# Reading a Binder Interface on SKP1-like Protein 16

The target is SKP1-like protein 16, from Camelineae.

Target sequence: MSSNKIVLTSSDDESFEVEEAVARKLKVIAHMIDDDCADKAIPLENVTGNILALVIEYCKKHVLDDVDDSDDSTEATSENVNEEAKNELRTWDAEFMKEFDMETVMKLILAVNYLNVQDLLGLTCQTVADHMKDMSPEEVRELFNIENDYTPEEEDAIRKENAWAFEDLK

Starting binder sequence: SPENAAEFLRTLFRAFGVDDPDELLRVLQIYFGFSEEQFFRAVSDLFGVPVDEIRRVFEEELRRFRQ

Co-folded model of the target and the binder:
């Protein structure tokens, strides 16, 4: 069967031609395909091309994961093959996220929230949570665009009073 | 979407306050200097969900934990 191609256009006018199965990982796009609204290029006004490329790269790597969950094909040693494939995907996911700065990770969250890419949302959210444990308070406030309401004296007093709580954080 | 915000909050609960969601807010306030309102506003901005809905989602997650 020949594959259908879906064309996505970023906010800065980069075009991406993707297989229908890959495009369906973006649930907003899947709905448009189901409604017969995807026969022309789909403009994505809130996602830049460099971020969209990353979302598409993730979806391409993960398209078979969805199919395997619903696949009725019979495989002789499928348990061993599936376990190795899952380990490869986990390794790939870790390496995929490892090189992004947190600004890029936040932009990915915005994009996958807009496009409704559940698997990547989970991955990006986990990345933020893990990195917050290792970031300074100033870095975390910058990430979330939050002003510090405490004076330096208040900060110092709070930290001294609660040092035991921060010793237990991993 | 509210569902996406809930996923983010659950992820933070697991990372920081696995045993008690109330500890998440305490950790954020004490360690990072966030007020509760500032945190809910930040999540609201990230997921495009009104602050009141974020507060409701957080309270629902807290209620589920107390089960």
């Amino acid at each position: 069967m020949s594959s259908n191609k879906i064309v996505l256009t970023s906010s800065d006018d980069e075009s991406f031609e993707v297989e229908e199965a890959v495009a369906r990982k973006l649930k907003v796009i899947a709905h448009m395909i189901d409604d017969d609204c995807a026969d022309k290029a789909i403009p994505l006004e809130n996602v830049t091309g460099n971020i969209l490329a990353l979302v598409i790269e993730y979806c391409k790597k993960h398209v078979l994961d969805d199919v395997d969950d619903s696949d009725d094909s019979t495989e002789a040693t499928s348990e061993n093959v599936n376990e190795e494939a899952k380990n490869e995907l986990r390794t790939w996911d870790a390496e995929f996220m490892k090189e992004f700065d947190m600004e890029t990770v936040m932009k990915l969250i915005l994009a996958v929230n807009y496009l409704n890419v559940q698997d990547l949302l989970g991955l990006t959210c986990q990345t933020v949570a893990d990195h917050m444990k290792d970031m300074s308070p100033e870095e975390v406030r910058e990430l979330f665009n939050i002003e510090n309401d405490y004076t330096p004296e208040e900060e110092d007093a709070i930290r001294k009073e609660n040092a035991w709580a921060f010793e237990d954080l991993k | 979407s509210p569902e996406n915000a809930a996923e983010f909050l659950r992820t933070l609960f697991r990372a920081f306050g696995v045993d008690d969601p109330d500890e998440l807010l305490r950790v954020l306030q004490i360690y990072f200097g966030f007020s509760e309102e500032q945190f809910f506003r930040a999540v609201s901005d990230l997921f495009g969900v009104p602050v009141d809905e974020i507060r409701r989602v957080f309270e629902e997650e807290l209620r589920r934990f107390r089960q």

Every structure here is computed, and every change in binding is a model's forecast, not a laboratory observation.

## Helices 2 and 3, and the middle of helix 1

Would swapping Phe32Met and Leu46His together disrupt binding to the target? Yes, the model predicts a large loss, so the starting binder remains the template. In the template, Phe32 on binder helix 2 packs against the target's Met132, Pro137 and Val140, while Leu46 on helix 3 sits against Met106, Ile109 and Leu110. The mutant's placement is too uncertain for its new contacts to be read. Polar histidine probably suits that greasy helix 3 site poorly, but the pair cannot be separated.

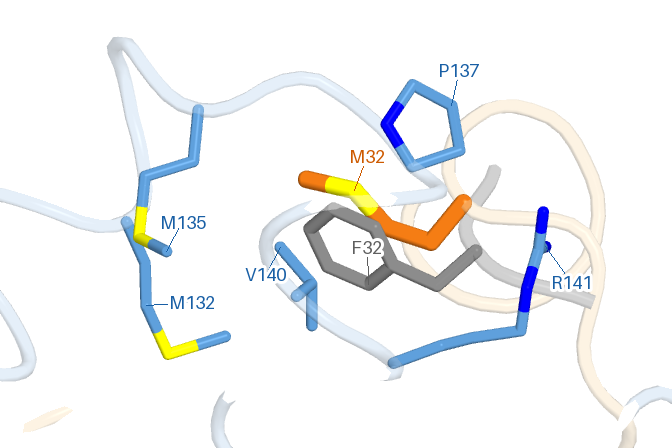
Close-up of Phe32Met near the target's Met132, Pro137 and Val140, with the old side chain gray, the new one orange and the target's residues blue. Dashes in these pictures mark polar contacts in a single prediction; some don't hold up in repeat predictions, and the text doesn't count them.

Might the Arg14Glu, Ala15Phe, Phe47Arg variant be expected to bind the target more poorly? Yes, much poorer binding is expected, and the template is unchanged. Arg14 on helix 1 has no steady target contact. Its neighbor Ala15 packs on the target's Ala129, and its backbone hydrogen-bonds to Lys133. Phe47 on helix 3 covers Ile109 and Asn113. Again the model cannot settle on a position for the mutant. One plausible problem is bulk, since phenylalanine is far larger than the alanine it replaces, but three swaps share the blame.

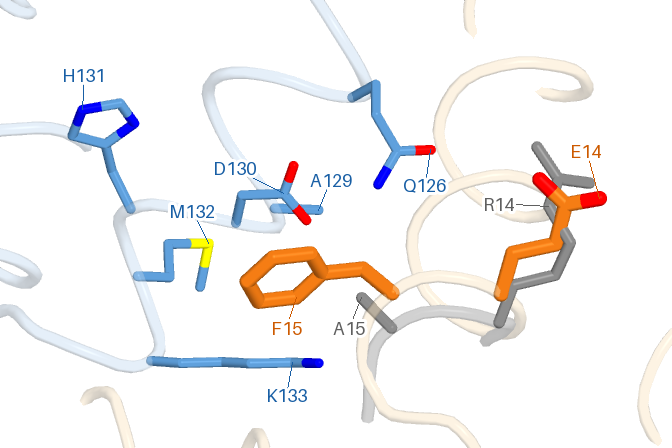
Close-up of Ala15Phe and Arg14Glu, with the variant laid onto the earlier design's pose, near the target's Ala129, Met132 and Lys133.

## The start of helix 1, and helix 2 into its loop

Following Glu7Leu and Tyr31Arg, how does the binder compare with the template in its binding to the target? It is predicted to bind better, and this mutant becomes the template. Glu7, near the start of helix 1, packs on the target's Leu121, and so does Leu7; a nonpolar side chain is a more natural partner for leucine than a charged one. On helix 2, Tyr31 gives up its packing on Phe166, while Arg31 packs on Lys133 and its side chain hydrogen-bonds to that residue's backbone. Which swap matters more is not isolated.

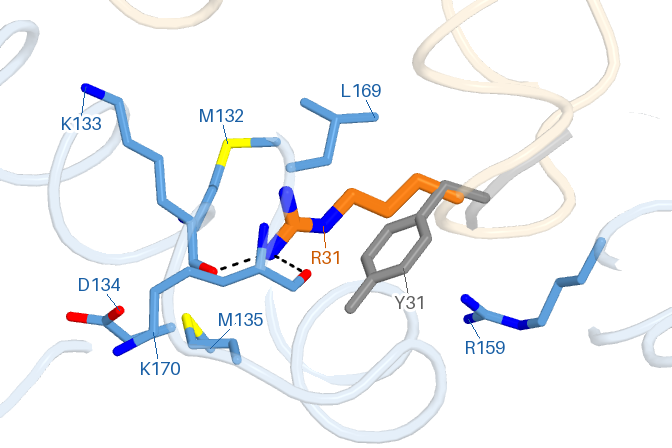
Close-up of Tyr31Arg near the target's Lys133, Asp134 and Met135.

Would Phe34Ile disrupt binding to the target? No, it is predicted to enhance binding, and the template now carries Ile34. This residue lies in the loop between helices 2 and 3. Phe34 touches the target's Val140, Arg141 and Ile146; Ile34 keeps Val140 and Ile146 but leaves Arg141. Elsewhere, the binder's Leu12 picks up Met132. The swap is alone, so the gain belongs to it, perhaps because a smaller nonpolar side chain fits this spot more easily. The contact changes alone do not make the reason obvious.

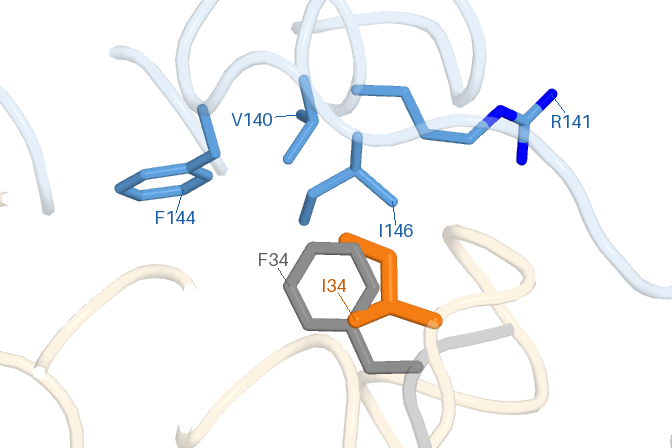
Close-up of Phe34Ile near the target's Val140, Arg141 and Ile146.

## Where helix 2 hands over to helix 3

Might the Glu36Pro variant be expected to bind the target more poorly? No; binding should be similar, and the template stays as it was. Residue 36 opens helix 3 and has no steady target contact either before or after the swap. The binder's nearby Gln38 does lose hydrogen bonds to the backbone of Glu147 and to Asp149, yet the model registers no clear penalty. Proline is often tolerated in the first turn of a helix, which may be why it does little harm here.

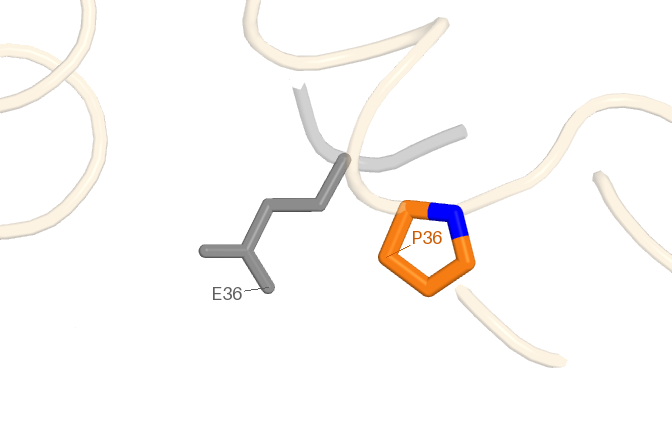
Close-up of Glu36Pro, with no target residue close enough to be drawn.

Following Gln29Leu, how does the binder compare with the template in its binding to the target? It is predicted to bind comparably, so the template does not change. On helix 2, Gln29 hydrogen-bonds to the target's Tyr150; Leu29 cannot replace that bond with its nonpolar side chain and makes no steady contact. Ile34 gains Arg141 while Leu12 loses Met132. The lost hydrogen bond was probably worth little overall.

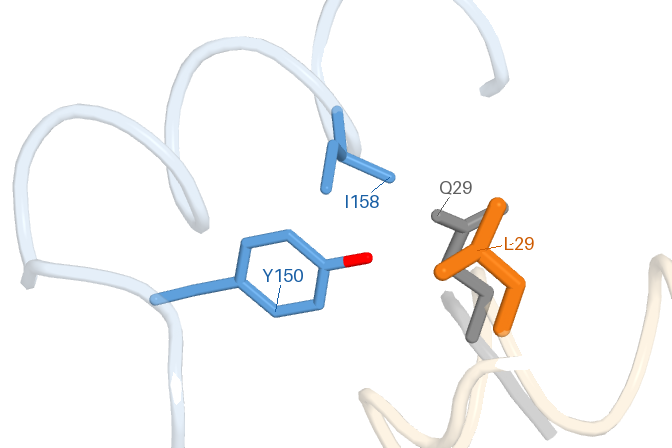
Close-up of Gln29Leu near the target's Tyr150 and Ile158.

Would Phe32Tyr disrupt binding to the target? No, binding looks undisturbed in the model, and the template keeps Phe32. Tyr32 preserves the packing on the target's Met132, Pro137 and Val140, along with the backbone hydrogen bond to Arg141. It also adds a side-chain hydrogen bond to the backbone of Met132, and Ile34 gains Arg141. Tyrosine retains the aromatic ring and adds a hydroxyl, so the old contacts can plausibly survive, though the extra bond brings no clear predicted gain.

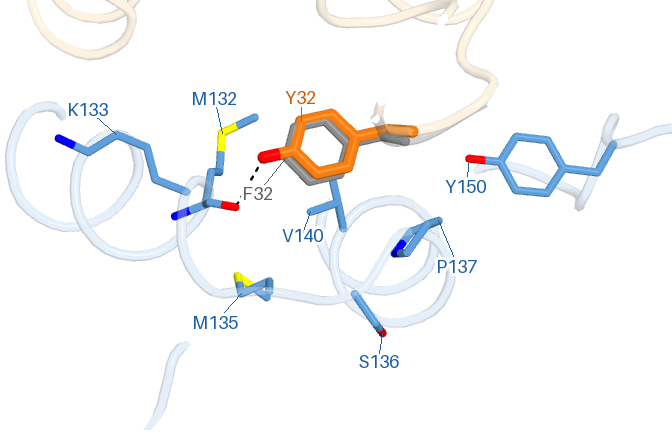
Close-up of Phe32Tyr near the target's Met132, Pro137 and Val140.

Might the Leu7Phe, Phe32Tyr, Glu36Pro variant be expected to bind the target more poorly? No; it should bind better, and all three swaps enter the template. Phe7 on helix 1 still packs on the target's Leu121 and now reaches Gly122 and Cys125. Tyr32 again adds its bond to the backbone of Met132, and Pro36 again has no steady target contact. Ile34 gains Arg141, and Leu12 loses Met132. The larger Phe7 may contribute through its wider nonpolar contact. It was not tried alone, however, so the gain belongs to the combination.

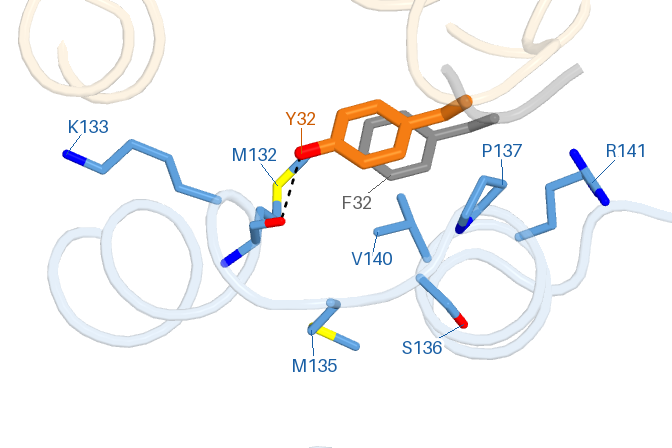
Close-up of Phe32Tyr near the target's Met132, Pro137, Val140 and Arg141.

## Along helix 1

Following Asn4Gln, Val18Ile and Arg31Gln, how does the binder compare with the template in its binding to the target? It is predicted to bind far worse, and the template stands. Asn4 hydrogen-bonds to the target's Asn113 and Gln118 and packs on Leu121; Gln4 only packs, on Asn113 and Leu121. Val18, in the loop after helix 1, has no steady contact in either form. Arg31 loses its hold on Lys133, leaving Gln31 to graze Pro137. Lost polar contacts at positions 4 and 31 may both contribute.

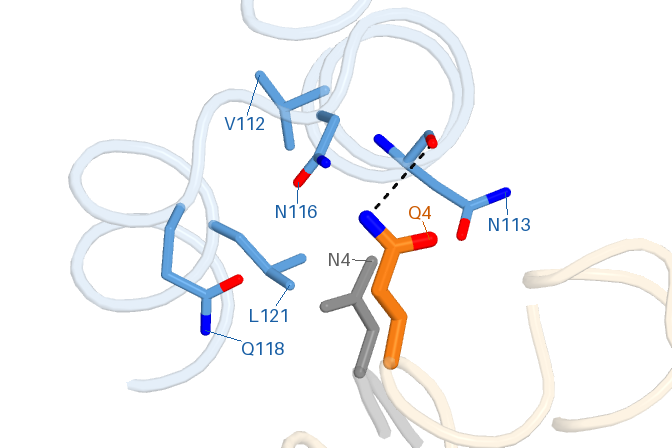
Close-up of Asn4Gln near the target's Asn113, Gln118 and Leu121.

Would swapping Phe8Ala and Leu12Lys disrupt binding to the target? Yes, binding is predicted to suffer badly, and the template is kept. Phe8 packs on the target's Cys125, Val128 and Phe144, and Leu12, one turn along helix 1, packs on Ala129. The mutant has no reliable predicted placement. The likely trouble is a loss of nonpolar surface, since alanine is small and lysine charged, though neither swap is tested separately.

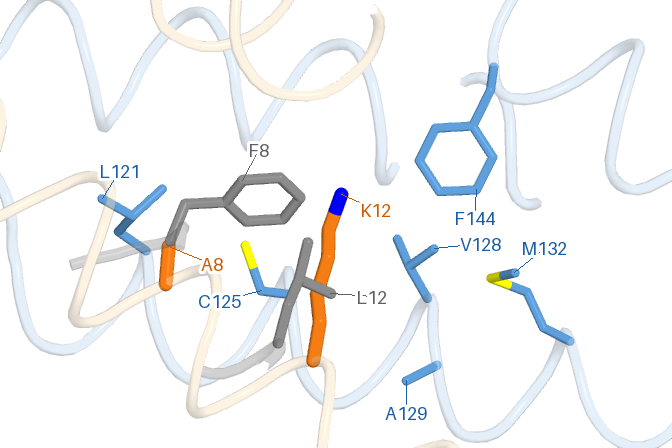
Close-up of Phe8Ala and Leu12Lys near the target's Cys125, Val128, Ala129 and Phe144.

## Helix 3 beside Phe144

Might the Ala42Trp variant be expected to bind the target more poorly? Yes, much poorer binding is expected, and Ala42 stays in the template. On helix 3, Ala42 packs on the target's Phe144; Trp42 keeps that contact and adds Met106. Ile34 also gains Phe144. In exchange, Phe7 loses Leu121, Phe8 loses Phe144, and Tyr32 loses its packing on Met132. The large side chain probably crowds this site, so its own extra contact costs contacts elsewhere.

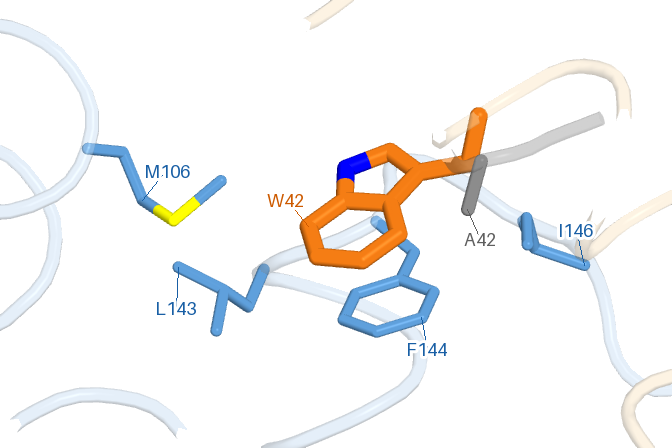
Close-up of Ala42Trp near the target's Met106, Phe144 and Ile146.

Following Phe8Met and Ala42Phe, how does the binder compare with the template in its binding to the target? It is predicted to bind far worse, so nothing is carried forward. Met8 holds only Cys125, giving up Val128 and Phe144. Phe42 keeps Phe144 and gains Met106. Ile34 gains Phe144 and Phe47 gains Leu121, but Phe7 loses Cys125. Added bulk at position 42 is a plausible cause, though the change at position 8 may share in the loss.

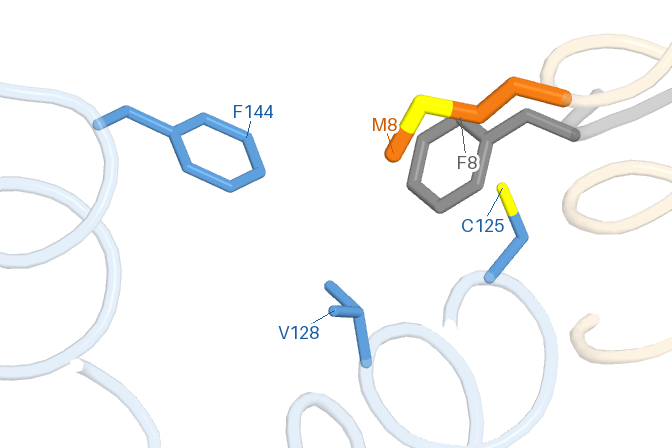
Close-up of Phe8Met near the target's Cys125, Val128 and Phe144.

## Across all three helices

Would Leu12Gln, Ile30Phe and Arg31Lys together disrupt binding to the target? Yes, the predicted loss is large, and the template is unchanged. The whole binder shifts in the model. Gln12 still packs on the target's Ala129 and adds a side-chain hydrogen bond to the backbone of Cys125. On helix 2, Phe30 loses Ile30's packing on Phe166, while Lys31 keeps the bond to the backbone of Lys133 but not the packing. Gln38 gains Tyr150. Polar glutamine may be a poor stand-in for leucine, but the three effects are entangled.

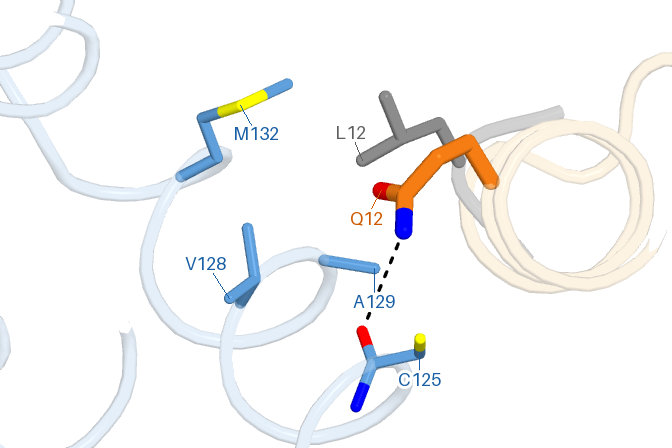
Close-up of Leu12Gln near the target's Cys125, Ala129 and Met132.

Might the Ser35Asp, Leu46Ile variant be expected to bind the target more poorly? Yes, poorer binding is expected, and the template holds. Residue 35, in the loop before helix 3, makes no steady target contact as serine or aspartate. Ile46 keeps Met106 and Leu110 but trades Ile109 for Phe144. Both side chains at position 46 are nonpolar, so a difference in shape may matter, but the contacts do not settle the cause.

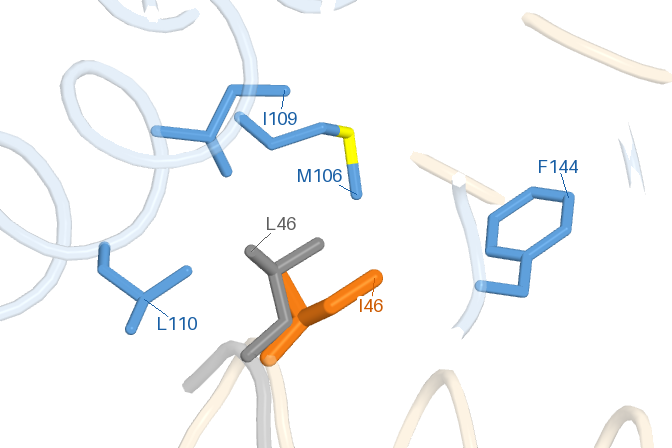
Close-up of Leu46Ile near the target's Met106, Ile109, Leu110 and Phe144.

Following Arg31Asp and Ala42Pro, how does the binder compare with the template in its binding to the target? It is predicted to bind far worse, and the template remains. The binder's pose moves. Asp31 loses both contacts with Lys133 and merely brushes Pro137. Pro42 keeps Phe144 and adds Ile146, Phe39 gains Phe144, and Tyr32 loses its packing on Met132. Proline within a helix tends to disturb it, a likely factor here, though the charge reversal at position 31 is tested at the same time.

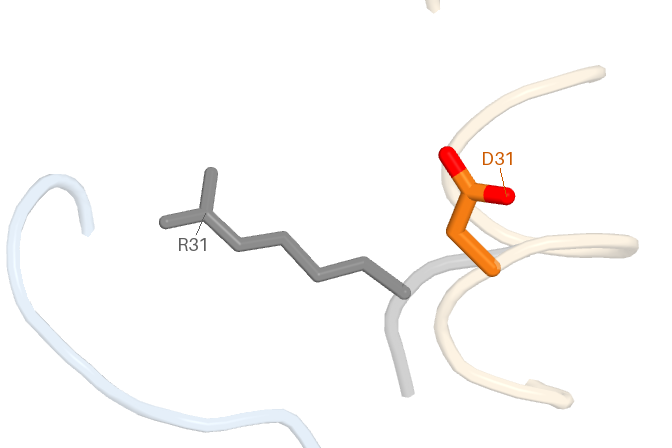
Close-up of Arg31Asp, with the old binder laid onto the new pose and no target residue close enough to be drawn.

Would Thr11Lys and Ile30Asp disrupt binding to the target? Yes, binding is predicted to weaken, and the template is retained. On helix 1, Thr11 packs on the target's Cys125 and Gln126; Lys11 packs on and hydrogen-bonds to Gln126 but leaves Cys125. Asp30 loses the packing on Phe166, and Phe7 loses Cys125. Charged aspartate is an unlikely substitute for isoleucine beside an aromatic ring, but the two swaps are not separated.

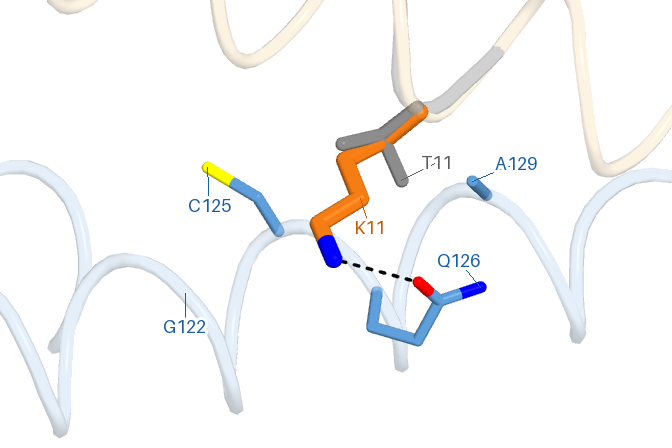
Close-up of Thr11Lys, with the old binder laid onto the new pose, near the target's Gly122, Cys125 and Gln126.

Might the Thr11Ala, Gln38Phe, Ala42Leu variant be expected to bind the target more poorly? Yes, much poorer binding is expected, and the template does not move. Ala11 keeps Cys125 and Gln126 and adds a backbone hydrogen bond to Gln126. On helix 3, Phe38 packs on Asp149 but loses Gln38's bond to it and the packing on Ile146. Leu42 keeps Phe144 and adds Ile146. Phe7 gains Gln118, Leu12 gains Met132 and Arg14 bonds to Gln126, but Ser1 loses its backbone bond to Asn113, Phe7 loses Cys125 and Phe8 loses Val128. Extra size at position 42 may again disturb its surroundings, though no swap is isolated.

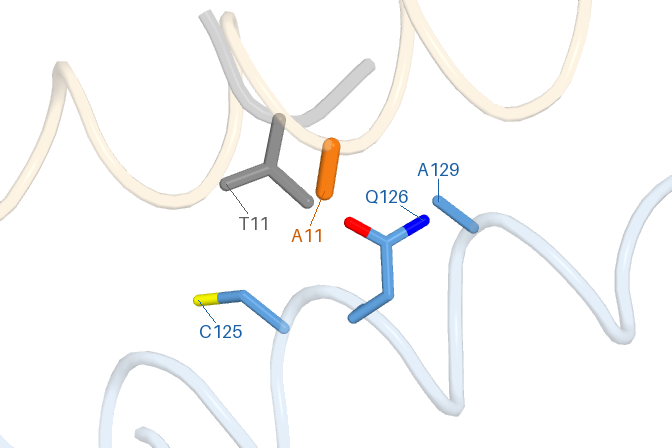
Close-up of Thr11Ala near the target's Cys125, Gln126 and Ala129.

## Leu12 and the first residue

Following Leu12Ile, how does the binder compare with the template in its binding to the target? It is predicted to bind worse, and Leu12 stays. Leu12 packs on the target's Ala129, whereas Ile12 has only slight contact with Ala129 and Met132. Tyr32 also loses its packing on Met132. Both residues are nonpolar, so the differing side-chain shape is the likely issue, and here a single swap carries the loss.

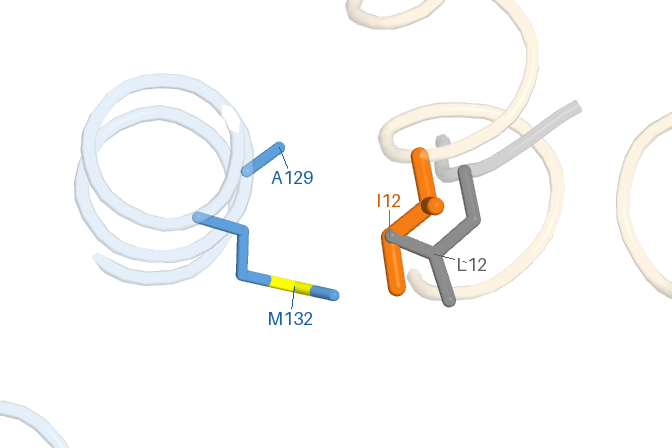
Close-up of Leu12Ile near the target's Ala129 and Met132.

Would Ser1Arg disrupt binding to the target? No, binding looks undisturbed in the model, and the template keeps Ser1. Ser1 makes a backbone hydrogen bond to the target's Asn113. Arg1 instead uses its side chain to bond to the backbones of Asn113 and Tyr114, and packs on Asn113 and Asn116. These added contacts bring no clear predicted benefit, perhaps because a chain end is often flexible.

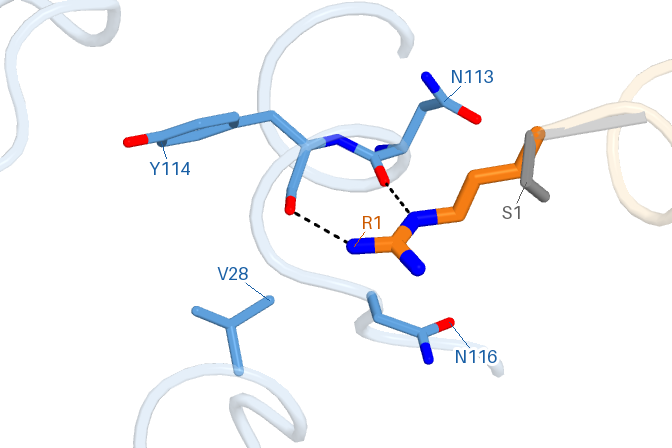
Close-up of Ser1Arg near the target's Asn113, Tyr114 and Asn116.

The best design overall is the template set by the Leu7Phe, Phe32Tyr, Glu36Pro mutant. Relative to the starting binder it carries Glu7Phe, Tyr31Arg, Phe32Tyr, Phe34Ile and Glu36Pro, and its predicted binding is far better.

Final binder sequence: SPENAAFFLRTLFRAFGVDDPDELLRVLQIRYGISPEQFFRAVSDLFGVPVDEIRRVFEEELRRFRQ

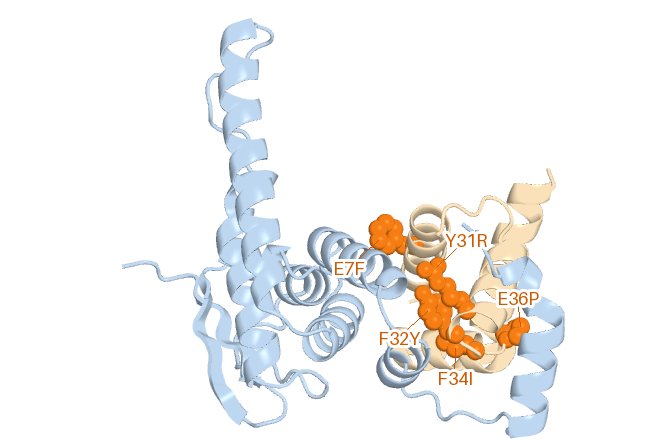
The whole final complex, with the target pale blue, the binder pale orange and the side chains that differ from the start shown as orange spheres.

## What this target wants from a binder

The predictions favor a nonpolar face on helix 1. Position 7 does well with leucine and then phenylalanine against Leu121, although both arrive with other swaps. Phe8 appears worth keeping against Cys125, Val128 and Phe144, and Leu12 against Ala129: isoleucine alone weakens predicted binding at position 12, while lysine and glutamine appear only in losing combinations. Asn4 and Thr11 are also best left alone, on similarly shared evidence.

On helix 2, an aromatic residue suits position 32, where phenylalanine and tyrosine perform alike. Arginine is favored at position 31 and isoleucine at position 30, both from combined swaps. In the following loop, isoleucine at position 34 has the clearest support, as a gain from a single swap.

On helix 3, position 42 calls for small alanine. Tryptophan alone is predicted to be very damaging, and phenylalanine, leucine and proline all occur in losing mutants. Leucine at 46 and phenylalanine at 47 look worth preserving, with less certainty.

Positions 1, 29 and 36 tolerate the single swaps tried, so they offer freedom rather than leverage. Above all, the predictions warn against judging a swap by its own new contacts: at position 42, larger side chains gain contacts while the binding forecast falls.